Substitutions in a Minibinder against an Asp23/Gls24 Family Protein

The target was an Asp23/Gls24 family envelope stress response protein from Streptomonospora.

Target sequence: MTADDEAGPRPPADDAAAEARRIAERVRGVPGVVRLSAGPFGTVATPGPGGRVDGVAVRGSGVEVGVVVLLGRPIPDVADEVRETVLAAVGGGGGREVHVSVEDLAEEGSGVAT

Starting binder sequence: PSRFERILEILIEQIKNSKALTEEEKKELIELLEKWKKEGLPEGKIIKFKLTQTGKNGDFKLEPVFIPAQ

Here is the predicted structure of the unmutated complex.
Amino acid sequence: MTADDEAGPRPPADDAAAEARRIAERVRGVPGVVRLSAGPFGTVATPGPGGRVDGVAVRGSGVEVGVVVLLGRPIPDVADEVRETVLAAVGGGGGREVHVSVEDLAEEGSGVAT
Amino acid sequence: PSRFERILEILIEQIKNSKALTEEEKKELIELLEKWKKEGLPEGKIIKFKLTQTGKNGDFKLEPVFIPAQ
Repeated sequence: MTADDEAGPRPPADDAAAEARRIAERVRGVPGVVRLSAGPFGTVATPGPGGRVDGVAVRGSGVEVGVVVLLGRPIPDVADEVRETVLAAVGGGGGREVHVSVEDLAEEGSGVAT
Repeated sequence: PSRFERILEILIEQIKNSKALTEEEKKELIELLEKWKKEGLPEGKIIKFKLTQTGKNGDFKLEPVFIPAQ
């Protein structure tokens, strides 16, 4: 895949959406992540030809991910695993920032918040 | 204690036991959470957290945002 890491312009929508989908799939696999979340304003998302990827915003300067997390494990540790997962998916040598937003909390065995 | 207070107590304990946070980050976050516990959450609001990683060895910044429960 040509990465088209050209300076300046945002990646084409197809490339960003494909990257966002890959990131989302990997983030869903992190223990403690209940689901992805686009945030209260729906702004954590990447548009694309197959539809919007909710919960992952691929930007020129970095990536933002929104998640709903179980209260079982320490939330900062889950968020750090999400960050590491995203860094691995984007080739962490690029100096890109990763922002992880825990948008909601879920209690184990309850489901009330979901 | 209210559900909000119980959740904050759980979060404070999680922060103390976190492996991802430095001792300075733990201190800052615990002070913030204890402040929220003392001040109380406005009625009909929930809290969310925005965790920001800065740099490869990065500091965590946990930001509270109060949003309507409904």

All structures and effects on binding were computed, and none was tested by experiment.

1. I15L altered a residue in the binder's first helix that rested against target P76. Affinity was expected to stay about the same, and the starting design remained the current lead. Leucine kept the P76 contact, as suits a similar hydrophobic side chain, although the binder's first strand lost contacts with target V98 and H99.

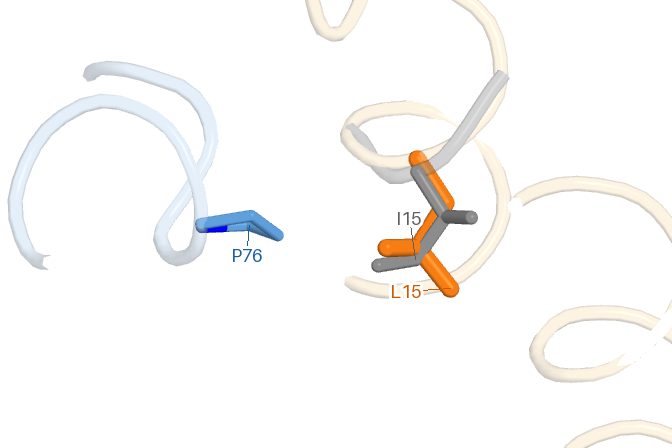
I15L beside target P76, with the old side chain in gray, the new one in orange and the target in blue. The close-ups each come from a single predicted structure, whose polar contacts are dashed; the discussion ignores those that don't recur across predictions.

2. R3L/L11F replaced two helix residues: R3, which formed a salt bridge with target E107, and L11, which lay against target I75 and L105. The design was expected to be a far weaker binder and could not be placed reliably on the target. Loss of the charge pair, crowding by the larger ring, or both may have been responsible.

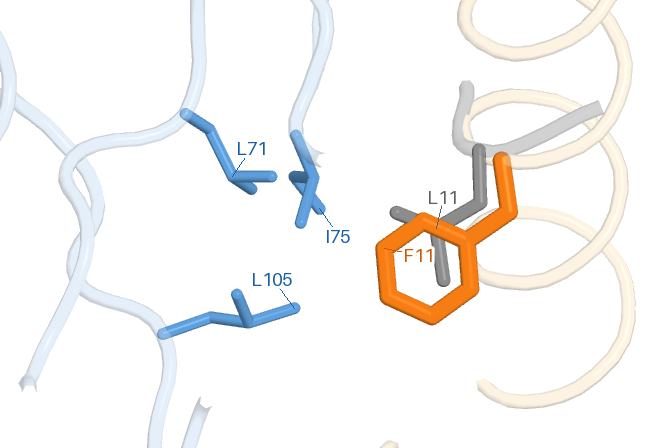
L11F with target L71, I75 and L105.

3. Q14Y changed a helix glutamine that touched target P74 and hydrogen-bonded to the target backbone at R73 and I75. It was predicted to destabilize the complex severely, and no dependable binding arrangement emerged. A bulky tyrosine probably could not reproduce the bonds of the slender amide, which offers both a donor and an acceptor.

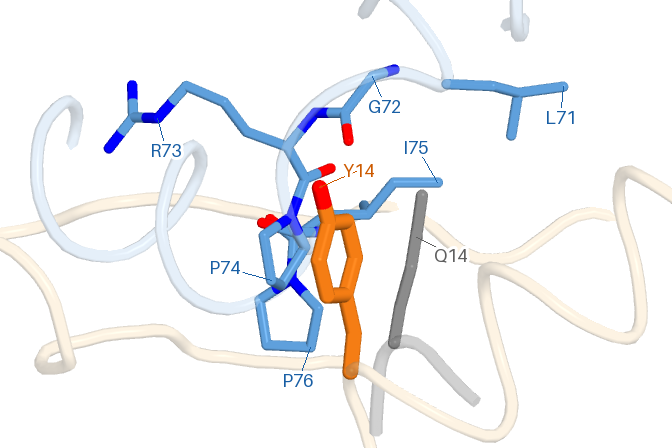
Q14Y, superimposed on the earlier design's pose, with target residues L71 to P76.

4. A20S added a hydroxyl to a loop residue that nestled against target D77 and D80 and bonded to D77 through its backbone. The substitution was expected to reduce affinity. Serine gained a hydrogen bond to D77, but the binder's first strand lost its backbone pairing with target V98, V100 and V102, which plausibly outweighed the local gain.

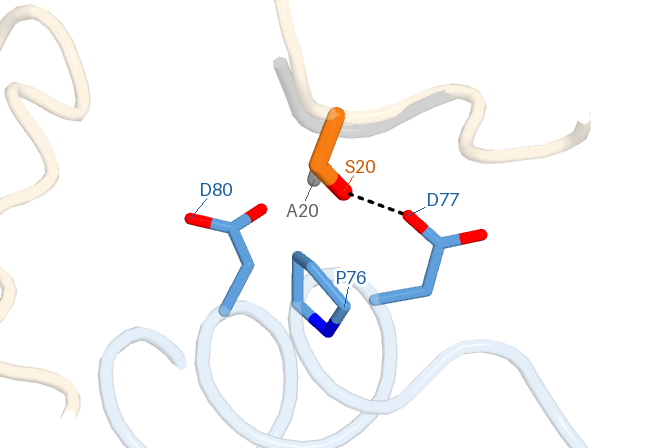
A20S with target P76, D77 and D80.

5. A20F put an aromatic ring at the same site beside target D77 and D80. It was expected to hurt binding badly, and the binder's position became uncertain. Together with the serine result, this suggested that the loop approached the target too closely to accept much more than a methyl group.

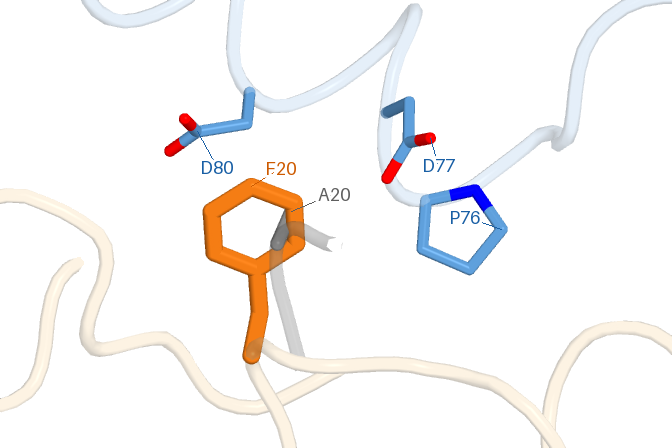
A20F with target P76, D77 and D80.

6. S18H/K48N changed a loop serine hydrogen-bonded to target D77 and a first-strand lysine salt-bridged to target E103. A much weaker binder was expected, and modeling gave no trustworthy complex. Histidine may have been too large to replace the hydroxyl, and asparagine lacked the positive charge, but their effects could not be separated.

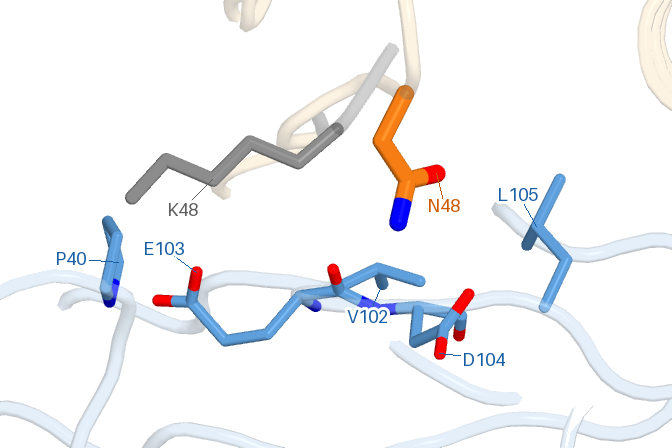
K48N, superimposed on the earlier design's pose, with target P40 and V102 to L105.

7. I15V/K48W/I67V altered residues that touched target P76, E103 and P40, respectively. The complex was predicted to be about as stable as before, so the current lead stayed. Both shorter valines lost steady contact, while tryptophan lay against target E103 and D104 without a salt bridge. The K48 charge thus seemed dispensable, pointing tentatively to S18H as the trouble in design 6.

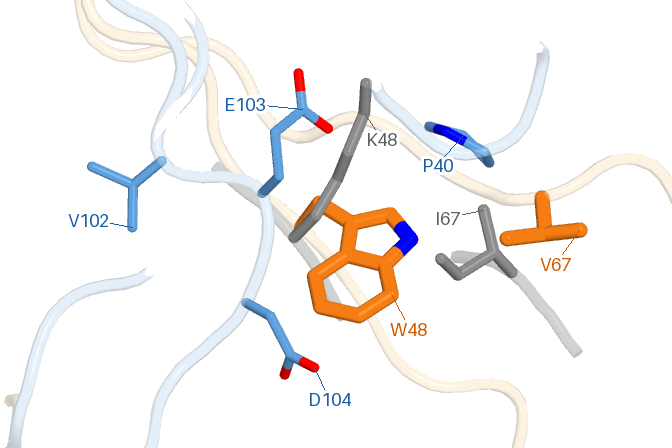
K48W/I67V with target P40, V102, E103 and D104.

8. F49P replaced a first-strand residue whose backbone was hydrogen-bonded to that of target V102. It was predicted to stabilize the complex, and this design became the current lead. P49 only grazed target V102 and L105. Binder L51 left target A79 and V100 and met I75, and the salt bridge to target E103 passed from binder K48 to K50. Binder R6 also gained a salt bridge to target E107. Proline has no backbone NH to donate, so it may have disfavored the original strand pairing and let the strand slide into a better alignment.

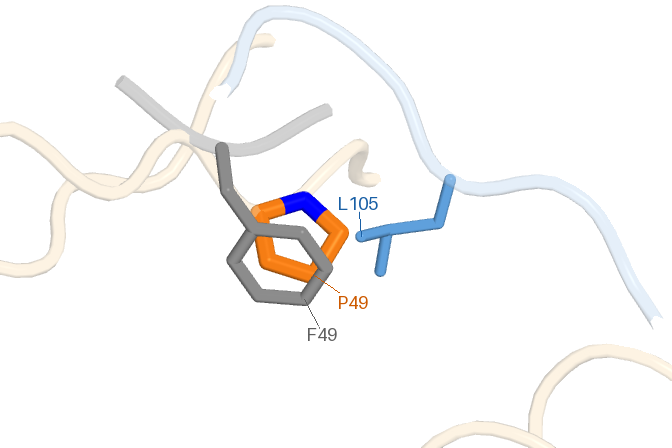
F49P with target L105, the old binder superimposed on the new pose.

9. N17E/I46E/T54S changed a helix residue that brushed target P74 and D77, a first-strand residue without lasting contact, and another that leaned on target H99. The combination was expected to enhance affinity greatly and was carried forward into the current lead. E17 merely skimmed P74, E46 found no steady partner, and S54 stayed on H99, so the contacts did not explain the gain.

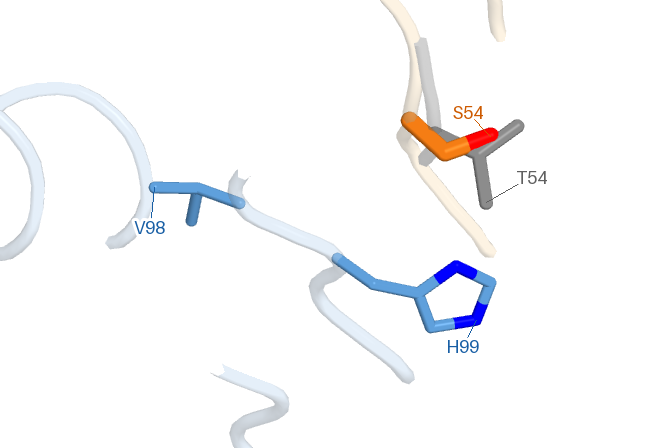
T54S with target V98 and H99.

10. T52I replaced a first-strand threonine that now lay against target S101. This design was expected to be a far weaker binder than the current lead. Isoleucine touched target H99 instead, perhaps because a larger, wholly nonpolar side chain fitted poorly opposite the small, polar serine.

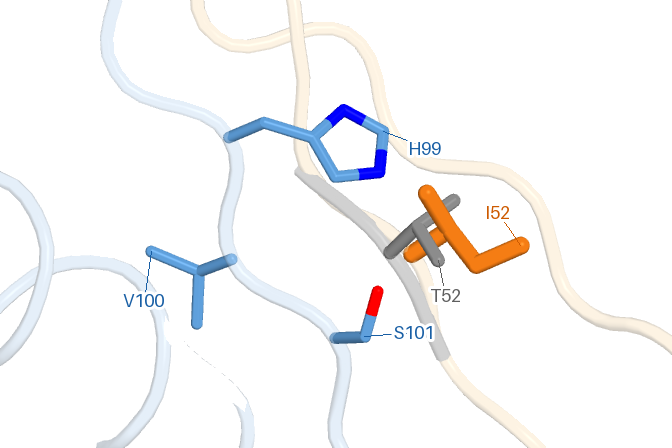
T52I with target H99, V100 and S101.

11. I15L/Q53M/S54Y altered the residues touching target P76, R83 and H99, respectively; Q53 also hydrogen-bonded to target D80 and paired with the backbone of target V100. The substitutions were predicted to destabilize the complex strongly. Their packing and the backbone pairing persisted, but methionine could not keep the D80 bond, and binder Q14 lost its bond to target I75. Since I15L alone had been neutral earlier, the strand substitutions were the likelier cause.

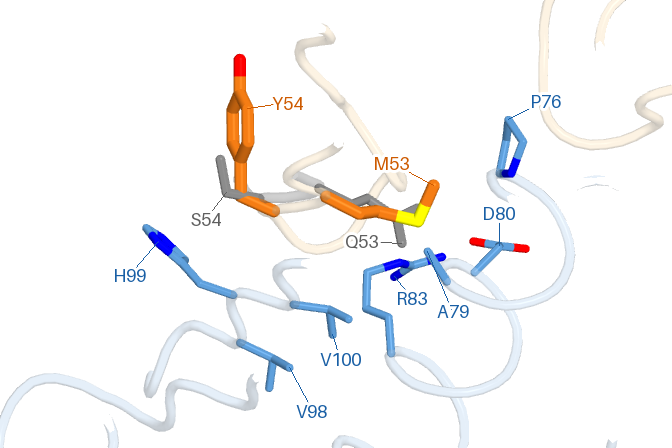
Q53M/S54Y with target residues including A79, D80, R83, H99 and V100.

12. P49F/F60L restored phenylalanine where proline now rested on target L105, and shortened a second-strand residue lying against target P76. The pair was expected to reduce affinity sharply. F49 touched L105 without recovering its bond to target V102, and L60 scarcely reached P76. Losing the proline's backbone constraint, the aromatic cover over P76, or both could have accounted for this.

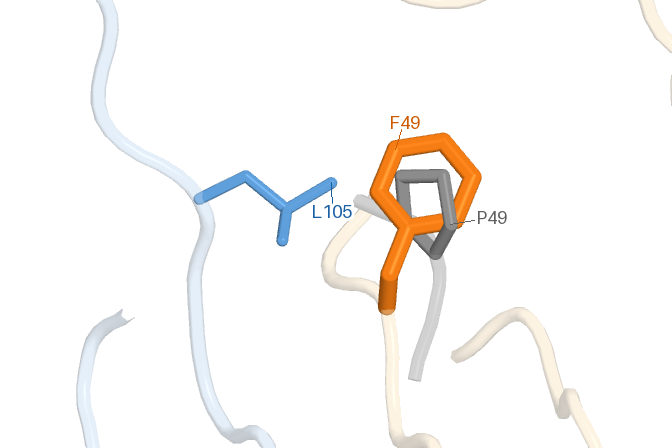
P49F with target L105.

13. K19D/Q53N changed a loop lysine whose backbone bonded to target D77 and the strand glutamine that reached target D80. They were expected to hurt binding substantially. D19 kept the backbone bond but brought a negative charge near D77, probably causing repulsion. The shorter N53 bonded to target R83 in place of D80, and packing elsewhere against target P76, D104 and L105 thinned. Either substitution could have contributed.

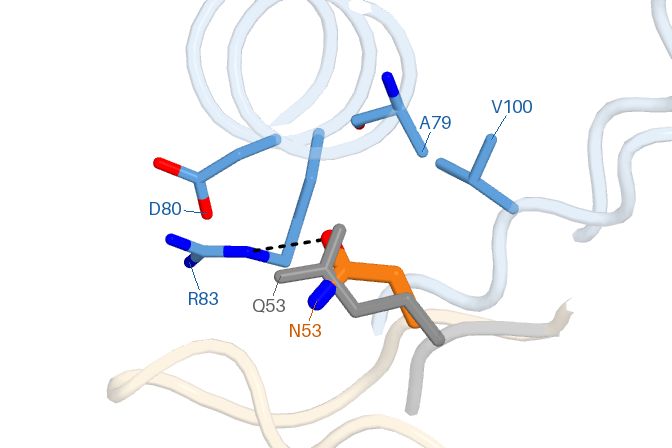
Q53N with target A79, D80, R83 and V100.

14. T52I/P64L replaced the threonine on target S101 and a second-strand proline with no steady target partner. A much weaker binder was expected. I52 only brushed target V100 and S101, L64 remained unengaged, and binder I15 and P49 lost their packing. T52I had been very costly alone, so it may have sufficed here.

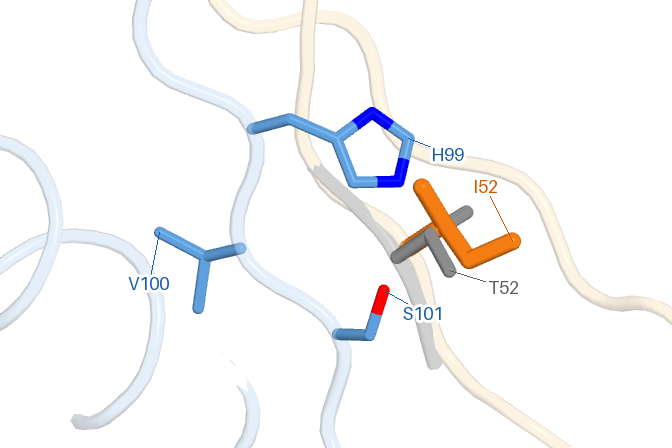
T52I with target H99, V100 and S101.

15. K61S changed a second-strand lysine that made no persistent contact with the target. It was expected neither to help nor to hurt appreciably, and was not retained. Serine likewise found no partner, consistent with a position outside the interface.

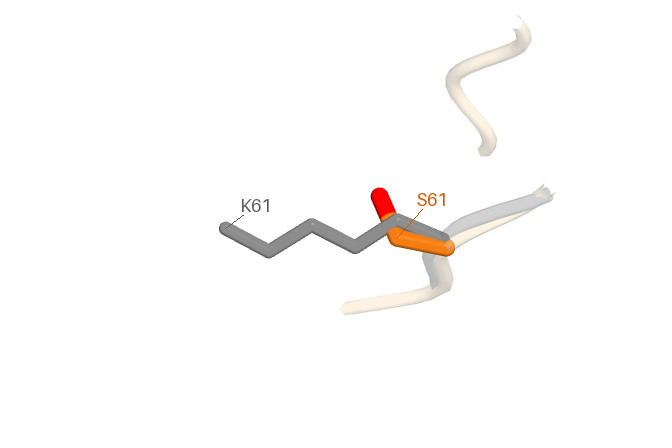
K61S, with no target residue near enough to be drawn.

16. P49L/T52S altered the strand residues resting on target L105 and S101. The pair was predicted to destabilize the complex markedly. L49 packed against target I75 and V102, and S52 moved to target H99. The original backbone bonds from binder positions 49 and 51 to target V102 and V100 returned, while binder K50 lost its salt bridge to target E103. The strand had apparently slipped back to its earlier, less favorable alignment, though neither substitution was tried alone.

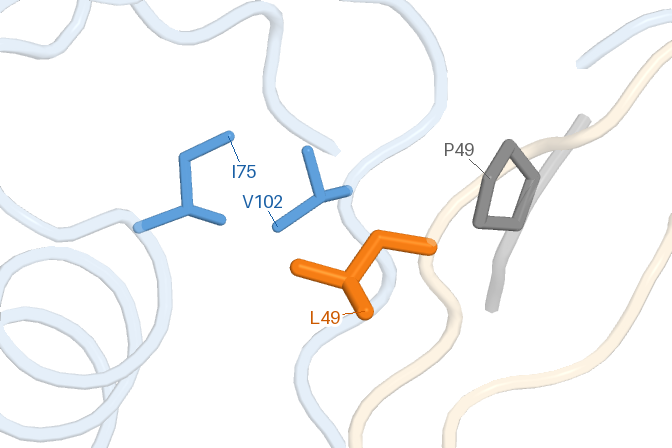
P49L with target I75 and V102, the old binder superimposed on the new pose.

17. L41P/K56P placed prolines at two loop positions: L41 had no steady target contact, and K56 bonded through its backbone to target R83. The design was expected to be a stronger binder and became the current lead. P56 kept that bond and P41 stayed unengaged, while binder K48 and P49 lost their packing on target D104 and L105. The contacts offered no explanation for the gain, although the prolines may have stiffened the loops.

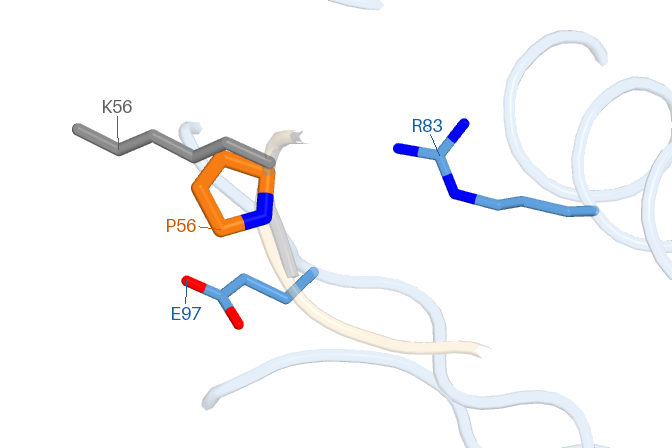
K56P with target R83 and E97.

Design 17 was the best overall. It carried N17E/L41P/I46E/F49P/T54S/K56P, had a confidently modeled interface, and was expected to be a far stronger binder than the starting design.

Final binder sequence: PSRFERILEILIEQIKESKALTEEEKKELIELLEKWKKEGPPEGKEIKPKLTQSGPNGDFKLEPVFIPAQ

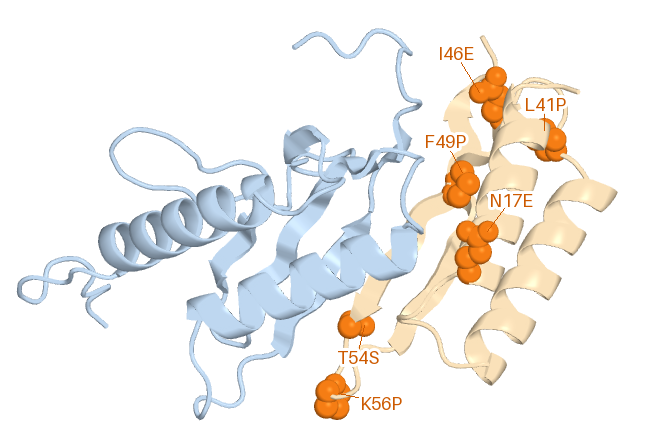
The whole final complex, with the target in pale blue, the binder in pale orange and side chains that differ from the start as orange spheres.

The predictions favored a binder that held this target with a helix, a loop and a paired strand. In the helix, aliphatic side chains at 7, 11 and 15 covered target L71, I75, P76 and L105, with some latitude at 15. R3 met target E107, and glutamine at 14 bonded to the target backbone. Around target D77, the favored loop had serine at 18 and alanine at 20. Aromatic bulk at 14 or 20 was disfavored, as were combinations containing phenylalanine at 11, histidine at 18 or aspartate at 19.

Along the strand, the predictions favored proline at 49 and an alignment pairing the backbones of binder L51 and Q53 with target V102 and V100. This placed lysine at 50 by target E103, threonine at 52 on target S101, the glutamine amide at 53 by target D80, and serine at 54 on target H99, while binder F60 covered target P76. Glutamates at 17 and 46 and prolines at 41 and 56 were supported only within combinations. Isoleucine at 52 was best avoided, and every combination that replaced binder P49 or Q53 was predicted to bind much more weakly.